# Shaping a minibinder for a RimK-type protein

The starting design is a 92-residue minibinder lying against the C-terminal helix of its target, an ATP-grasp fold RimK-type domain-containing protein from Candidatus Portnoybacteria. The binder's first helix and its strands supply mostly nonpolar packing, while a long loop adds backbone hydrogen bonds.

Target: MNRVIVIGYGALEKAVFWDEPNQGWKCSVCLNTKIQCYKNPPGDLLEFAENVAKKFKAEISFVDVFSTKDGYVLNEINTACSLIIHERISRYNISKKIADYLLSFV

Starting design: MSDDDDVVVLRLSPAKLERLRAIASRPEGAGGEQDPDSDLAAQFPQFEILRGEDGKVRLVHLASDPADEDPEDVRRYRRLKRRLRRANEESQ

Predicted structure:
């Protein structure tokens, strides 16, 4: 599963992530989901996530996308998500990007 | 008709605005430093942007620790949010 962070309907190229697709209660107890940074994410993945965010009018979102042999499939869109683990893994200041966007309205 | 009906309404306390500006002041490449004070989600677990049907931003809300929230600001926010959602639904 891929996670794309979209701010102001623009995907953050440096803040795209992937993890293992199968999560059971045993995986939750014994092993946590391993989130990894997606280096050089495909442009069509970014565009798909941006279009999803626009469709839902979600100006700040975490768009979860499955990659299939037939294309991208939306799994979930989240508007509230912890940034700590994502910033740690990517070494990218996602909080600044969101704060800059919010401050643009002040 | 008041001027407030035609203007973007932002409900950020001076303290919340200062914290937000402090977060924005850090370098773009500083994400690996693991500073909780610079983590927007740790300081504001929930945030919301509401727009009127004209596309203008009417409300920016940052929710922090309940102990730090002014109860009257929370009440005003909930009231404004209900009015904006109702107005948007009626125009659709």

All structures and effects on binding come from a prediction model, so they are plausible guesses rather than measurements. Each step mutates the binder and is compared with the reference, the best design so far.

## 1. Leu40 and Leu84

Isoleucine in place of both Leu40 and Leu84 is expected to enhance affinity. Loop residue 40 still nestles against target Ser95, Ile98 and Ala99, while residue 84, in the second helix, makes no lasting contact. Binder Gly32 and Ser38 gain backbone hydrogen bonds to target Glu87 and Ser95, perhaps because the β-branched side chain settles the loop. Both mutations are kept.

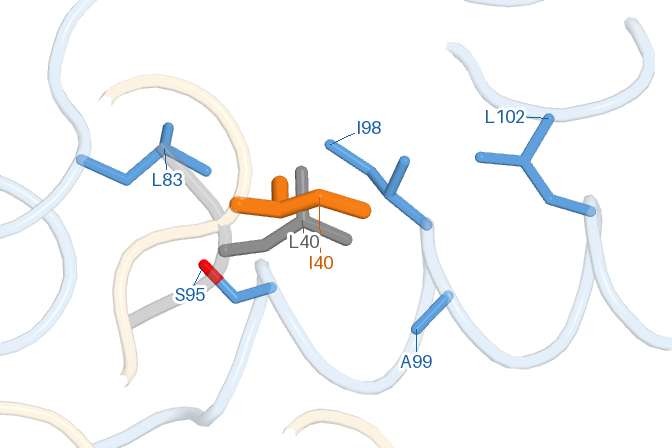
Isoleucine (orange) in place of Leu40 (gray), with target Leu83, Ser95, Ile98, Ala99 and Leu102 (blue). Only one of the repeated predictions is pictured each time, with dashes for its possible hydrogen bonds; the text counts only contacts that most of the models share.

## 2. Leu17 and Leu20

Glutamine in place of Leu17, with lysine in place of Leu20, is expected to reduce affinity sharply. These first-helix leucines cover target Ala99, Leu102, Leu103 and Val106, and the variant cannot be placed reliably. Burying polar groups on this greasy patch is probably costly. The reference stands.

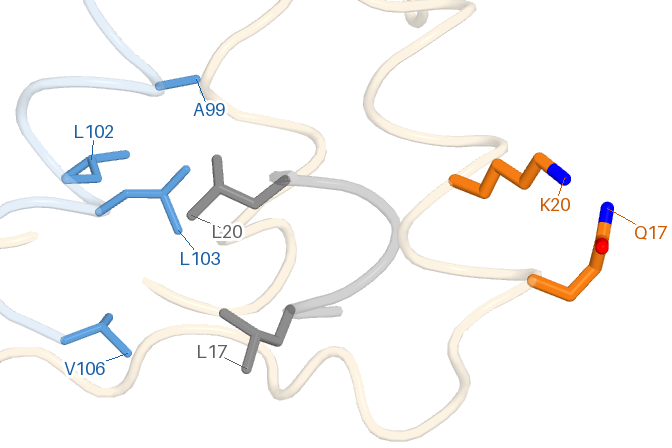
Gln17 and Lys20 overlaid on the reference pose, with target Ala99, Leu102, Leu103 and Val106.

## 3. Ile23 and Gly31

With glutamine in place of Ile23 and tryptophan in place of Gly31, expected affinity falls steeply. Helix residue 23 loses its packing against target Ser95 and Ala99. The tryptophan spreads over target Glu87, Arg88 and Arg91 through Asn93, but binder Glu28 loses its backbone pairing with target Asn93. Added bulk need not repay lost contacts, and neither mutation stays.

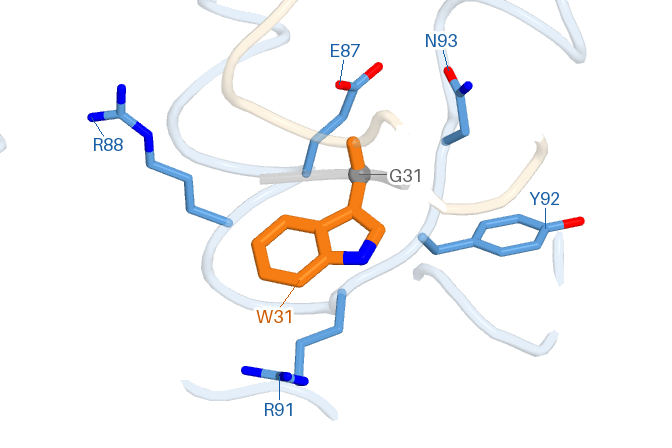
Tryptophan in place of Gly31, with target Glu87, Arg88, Arg91, Tyr92 and Asn93.

## 4. Ser38 and Ala41

Alanine in place of Ser38 and serine in place of Ala41 leave predicted affinity about level. Loop residue 38 bonds to target Ser95 through its backbone, so that bond needs no hydroxyl. Ser41 adds a hydrogen bond to the backbone of target Cys81, without evident benefit. The reference is unchanged.

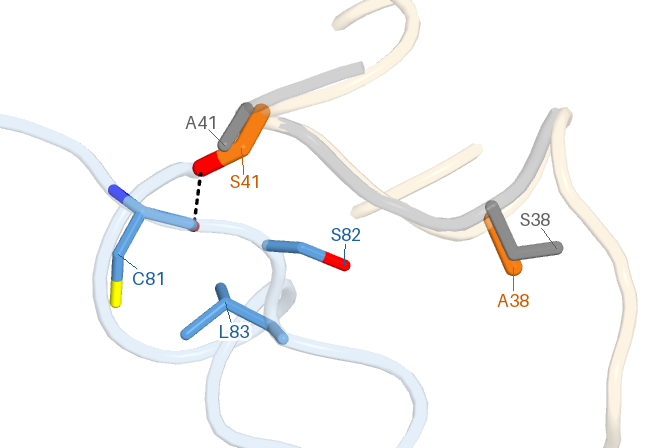
The Ala38 and Ser41 mutations, with target Cys81, Ser82 and Leu83.

## 5. Leu12 and Gly29

Proline in place of Leu12 and aspartate in place of Gly29 are expected to enhance affinity. Both sit in loops and only graze the target, at Val106 and Arg91 respectively. Nearby packing shifts, with binder Phe47 now reaching target Leu102. Proline may stiffen its loop and aspartate may complement the arginine's charge, but the contacts establish neither explanation. This becomes the reference.

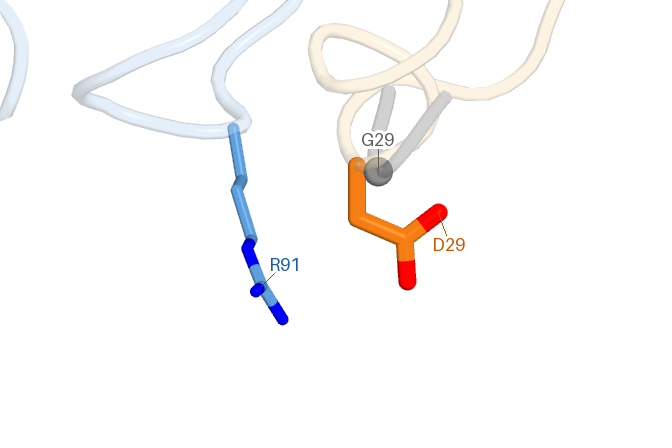
Aspartate in place of Gly29, with target Arg91.

## 6. Ile23 and Ile49

Serine in place of Ile23, alongside leucine in place of Ile49, is expected to reduce affinity greatly. No dependable binding arrangement emerges. Serine removes nonpolar bulk facing target Ala99, and leucine reshapes a strand residue lying against target Glu59, Tyr101, Leu102 and Phe105. Either could be responsible, and both are dropped.

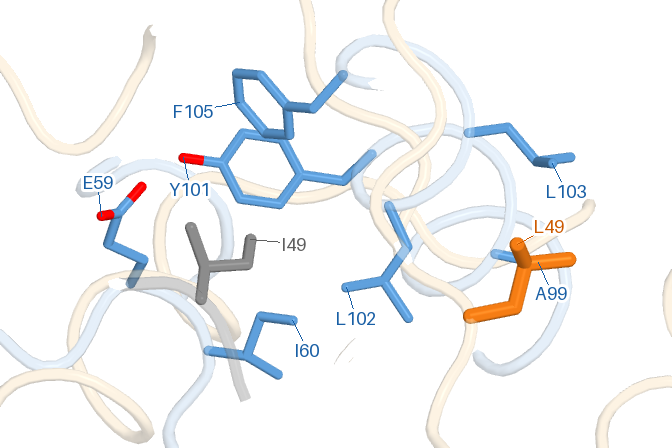
Leucine in place of Ile49, overlaid on the reference pose, with target Glu59, Tyr101, Leu102 and Phe105.

## 7. Ala24 and Pro27

Glycine in place of Ala24 and isoleucine in place of Pro27 bring a large predicted loss of affinity. The original residues, where the first helix gives way to the loop, make backbone hydrogen bonds to target Lys96 and Asn93. The variant's placement is uncertain, possibly because both mutations loosen this turn. Neither is kept.

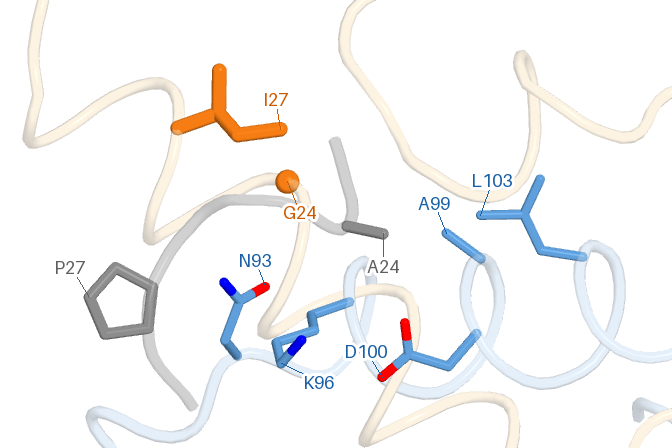
Gly24 and Ile27 overlaid on the reference pose, with target Asn93, Lys96 and Ala99.

## 8. Ile23 and Ala30

Leucine in place of Ile23 and glutamate in place of Ala30 are expected to reduce affinity. Loop residue 30 stays peripheral, near target Arg91. Leu23 merely brushes target Ala99, where isoleucine fits closely, and binder Ile40 loses its hydrogen bond to target Ser95. Shape therefore seems to matter alongside hydrophobicity. The reference holds.

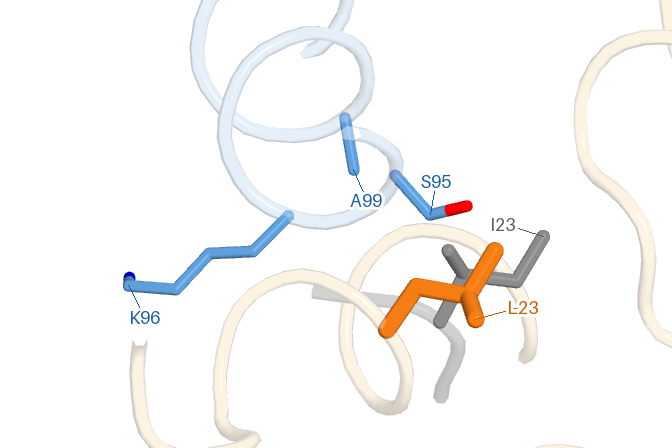
Leucine in place of Ile23, with target Ser95, Lys96 and Ala99.

## 9. Ala24 and Pro27

Putting proline in place of Ala24 and asparagine in place of Pro27 is expected to reduce affinity severely. The model finds no convincing complex. Proline lacks the amide hydrogen a helix normally uses, so moving it here may distort the backbone that meets target Lys96 and Asn93. The pair is discarded.

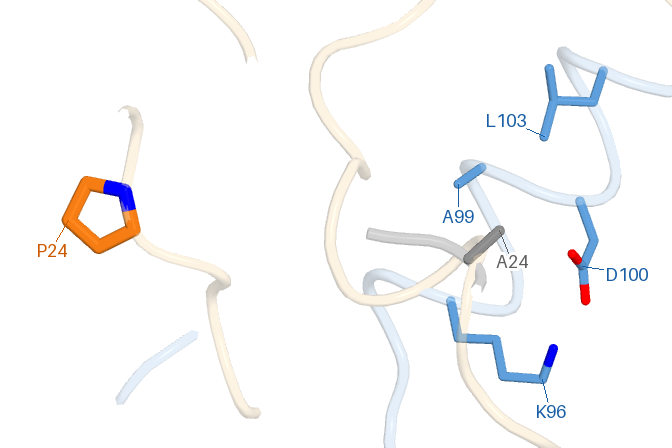
Proline in place of Ala24, overlaid on the reference pose, with target Lys96, Ala99, Asp100 and Leu103.

## 10. Lys16 and Glu28

Asparagine in place of Lys16, with aspartate in place of Glu28, lowers expected affinity. Helix residue 16 has no stable contact either way. In the loop, Asp28 retains the salt bridge to target Lys97 and backbone pairing with Asn93, but loses the hydrogen bond to target Tyr92 and packing against Tyr92 and Lys97. Glutamate's extra reach probably matters, and the reference remains.

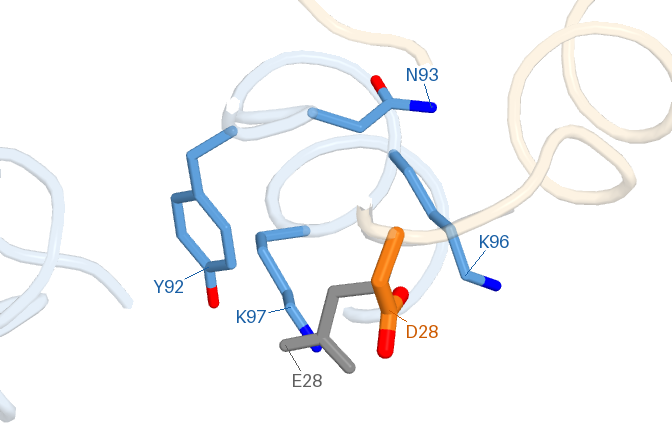
Aspartate in place of Glu28, with target Tyr92, Asn93, Lys96 and Lys97.

## 11. Gly31 and Phe47

Arginine in place of Gly31 and aspartate in place of Phe47 are expected to reduce affinity drastically. Strand residue Phe47 rests against target Ile60, Ala80, Ile98 and Leu102, a poor setting for a carboxylate. Arginine may also crowd the loop near target Arg88 and Arg91. Without a trustworthy pose the cause stays open, and neither mutation survives.

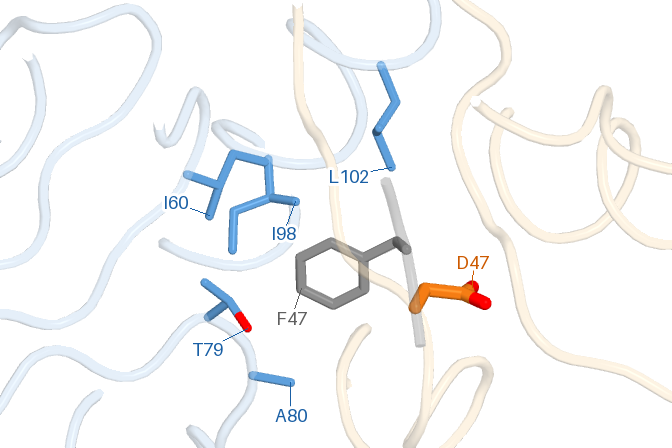
Aspartate in place of Phe47, with target Ile60, Ala80, Ile98 and Leu102.

## 12. Ser38 and Phe47

Alanine in place of Ser38, now with isoleucine in place of Phe47, is expected to enhance affinity. Ala38 preserves the backbone bond to target Ser95. Ile47 keeps only target Leu102 among the ring's partners, yet binder Ala41 and Val60 regain packing against target Leu83 and Phe105. A smaller nonpolar residue may let its neighbours settle closer, although its effect is not isolated. Both mutations enter the reference.

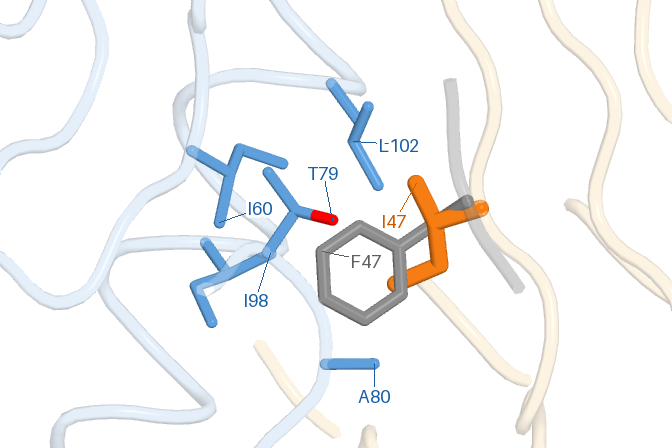
Isoleucine in place of Phe47, with target Ile60, Ala80, Ile98 and Leu102.

## 13. Ala24 and Ile49

With valine in place of Ala24 and glycine in place of Ile49, predicted affinity plunges. The binder no longer docks with confidence. Valine may crowd the helix near target Lys96, while glycine removes the side chain covering target Tyr101, Leu102 and Phe105. Both are set aside.

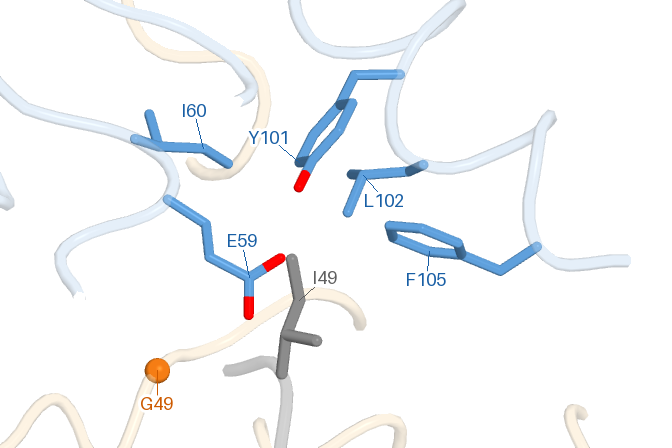
Glycine in place of Ile49, overlaid on the reference pose, with target Glu59, Tyr101, Leu102 and Phe105.

## 14. Asp39 and Ala41

Serine in place of both Asp39 and Ala41 is expected to make little difference to affinity. Ser39 leans on target Ile84, and Ser41 hydrogen-bonds to the backbone of target Leu83. Binder Ala38, however, loses its bond to target Ser95, so the loop may simply trade contacts. The reference stays.

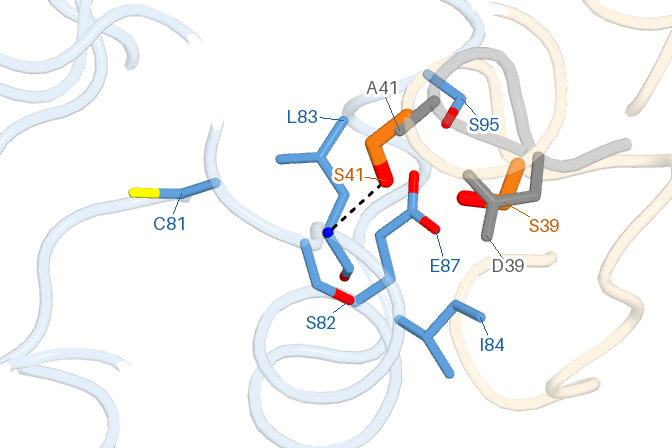
The Ser39 and Ser41 mutations, with target Ser82, Leu83, Ile84 and Ser95.

## 15. Gln34 and Asp39

Glutamate in place of Gln34 and serine in place of Asp39 leave expected affinity essentially unchanged. Both original loop residues only skim the target. Glu34 forms no salt bridge with target Arg88, and binder Ala38 again loses its bond to target Ser95. Neither mutation is adopted.

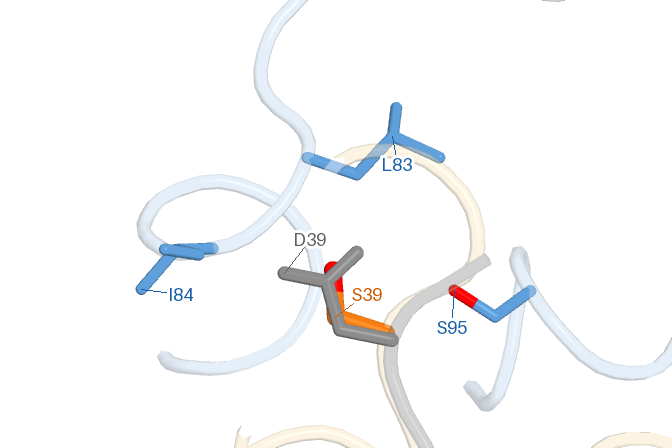
Serine in place of Asp39, with target Leu83, Ile84 and Ser95.

## 16. Tyr77 and Ser91

Alanine in place of both Tyr77 and Ser91 has no clear effect on predicted affinity. These second-helix positions make no persistent target contact before or after, which probably explains their tolerance. The reference is retained.

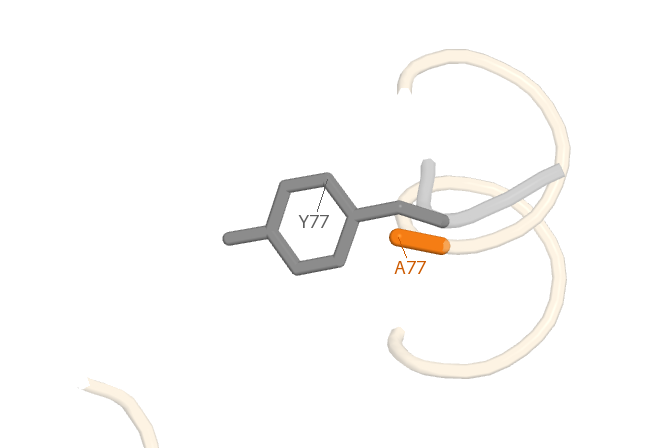
Alanine in place of Tyr77, with no target residue near enough to draw.

## What the target wants

The best design comes from step 12 and is expected to have much higher affinity than the start. It carries Pro12, Asp29, Ala38, Ile40, Ile47 and Ile84.

Final design: MSDDDDVVVLRPSPAKLERLRAIASRPEDAGGEQDPDADIAAQFPQIEILRGEDGKVRLVHLASDPADEDPEDVRRYRRLKRRIRRANEESQ

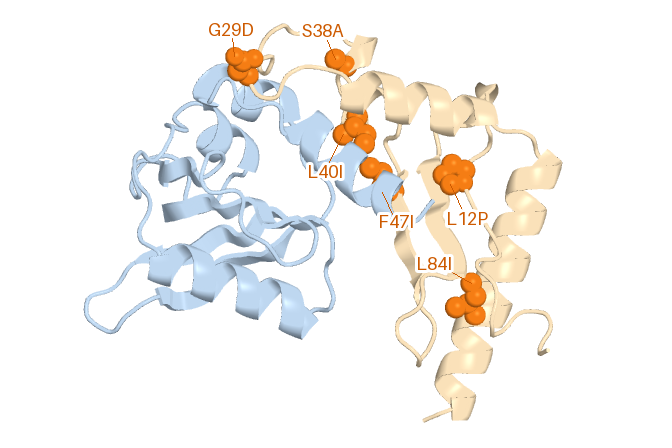
The final complex, with target pale blue, binder pale orange and side chains differing from the start as orange spheres.

The predictions favor nonpolar cover for the target's C-terminal helix, especially Ala99, Leu102, Leu103, Phe105 and Val106. The binder supplies it through leucines at 17 and 20, isoleucines at 23, 40, 47 and 49, and valines at 57 and 60. At the edges, binder Glu28 and Arg51 pair with target Lys97 and Glu59.

They also favor keeping binder Ala24, Pro27, Gly31 and Gly32, whose backbones bond to target Lys96, Asn93, Arg91 and Glu87. Binder positions 34, 39, 41, 77 and 91 appear more forgiving.

Because the mutations come in pairs, individual lessons remain inferences. The predictions nevertheless argue against polar residues on the hydrophobic face, reshaping Ile23 or Ile49, shortening Glu28, and disturbing the turn after the binder's first helix.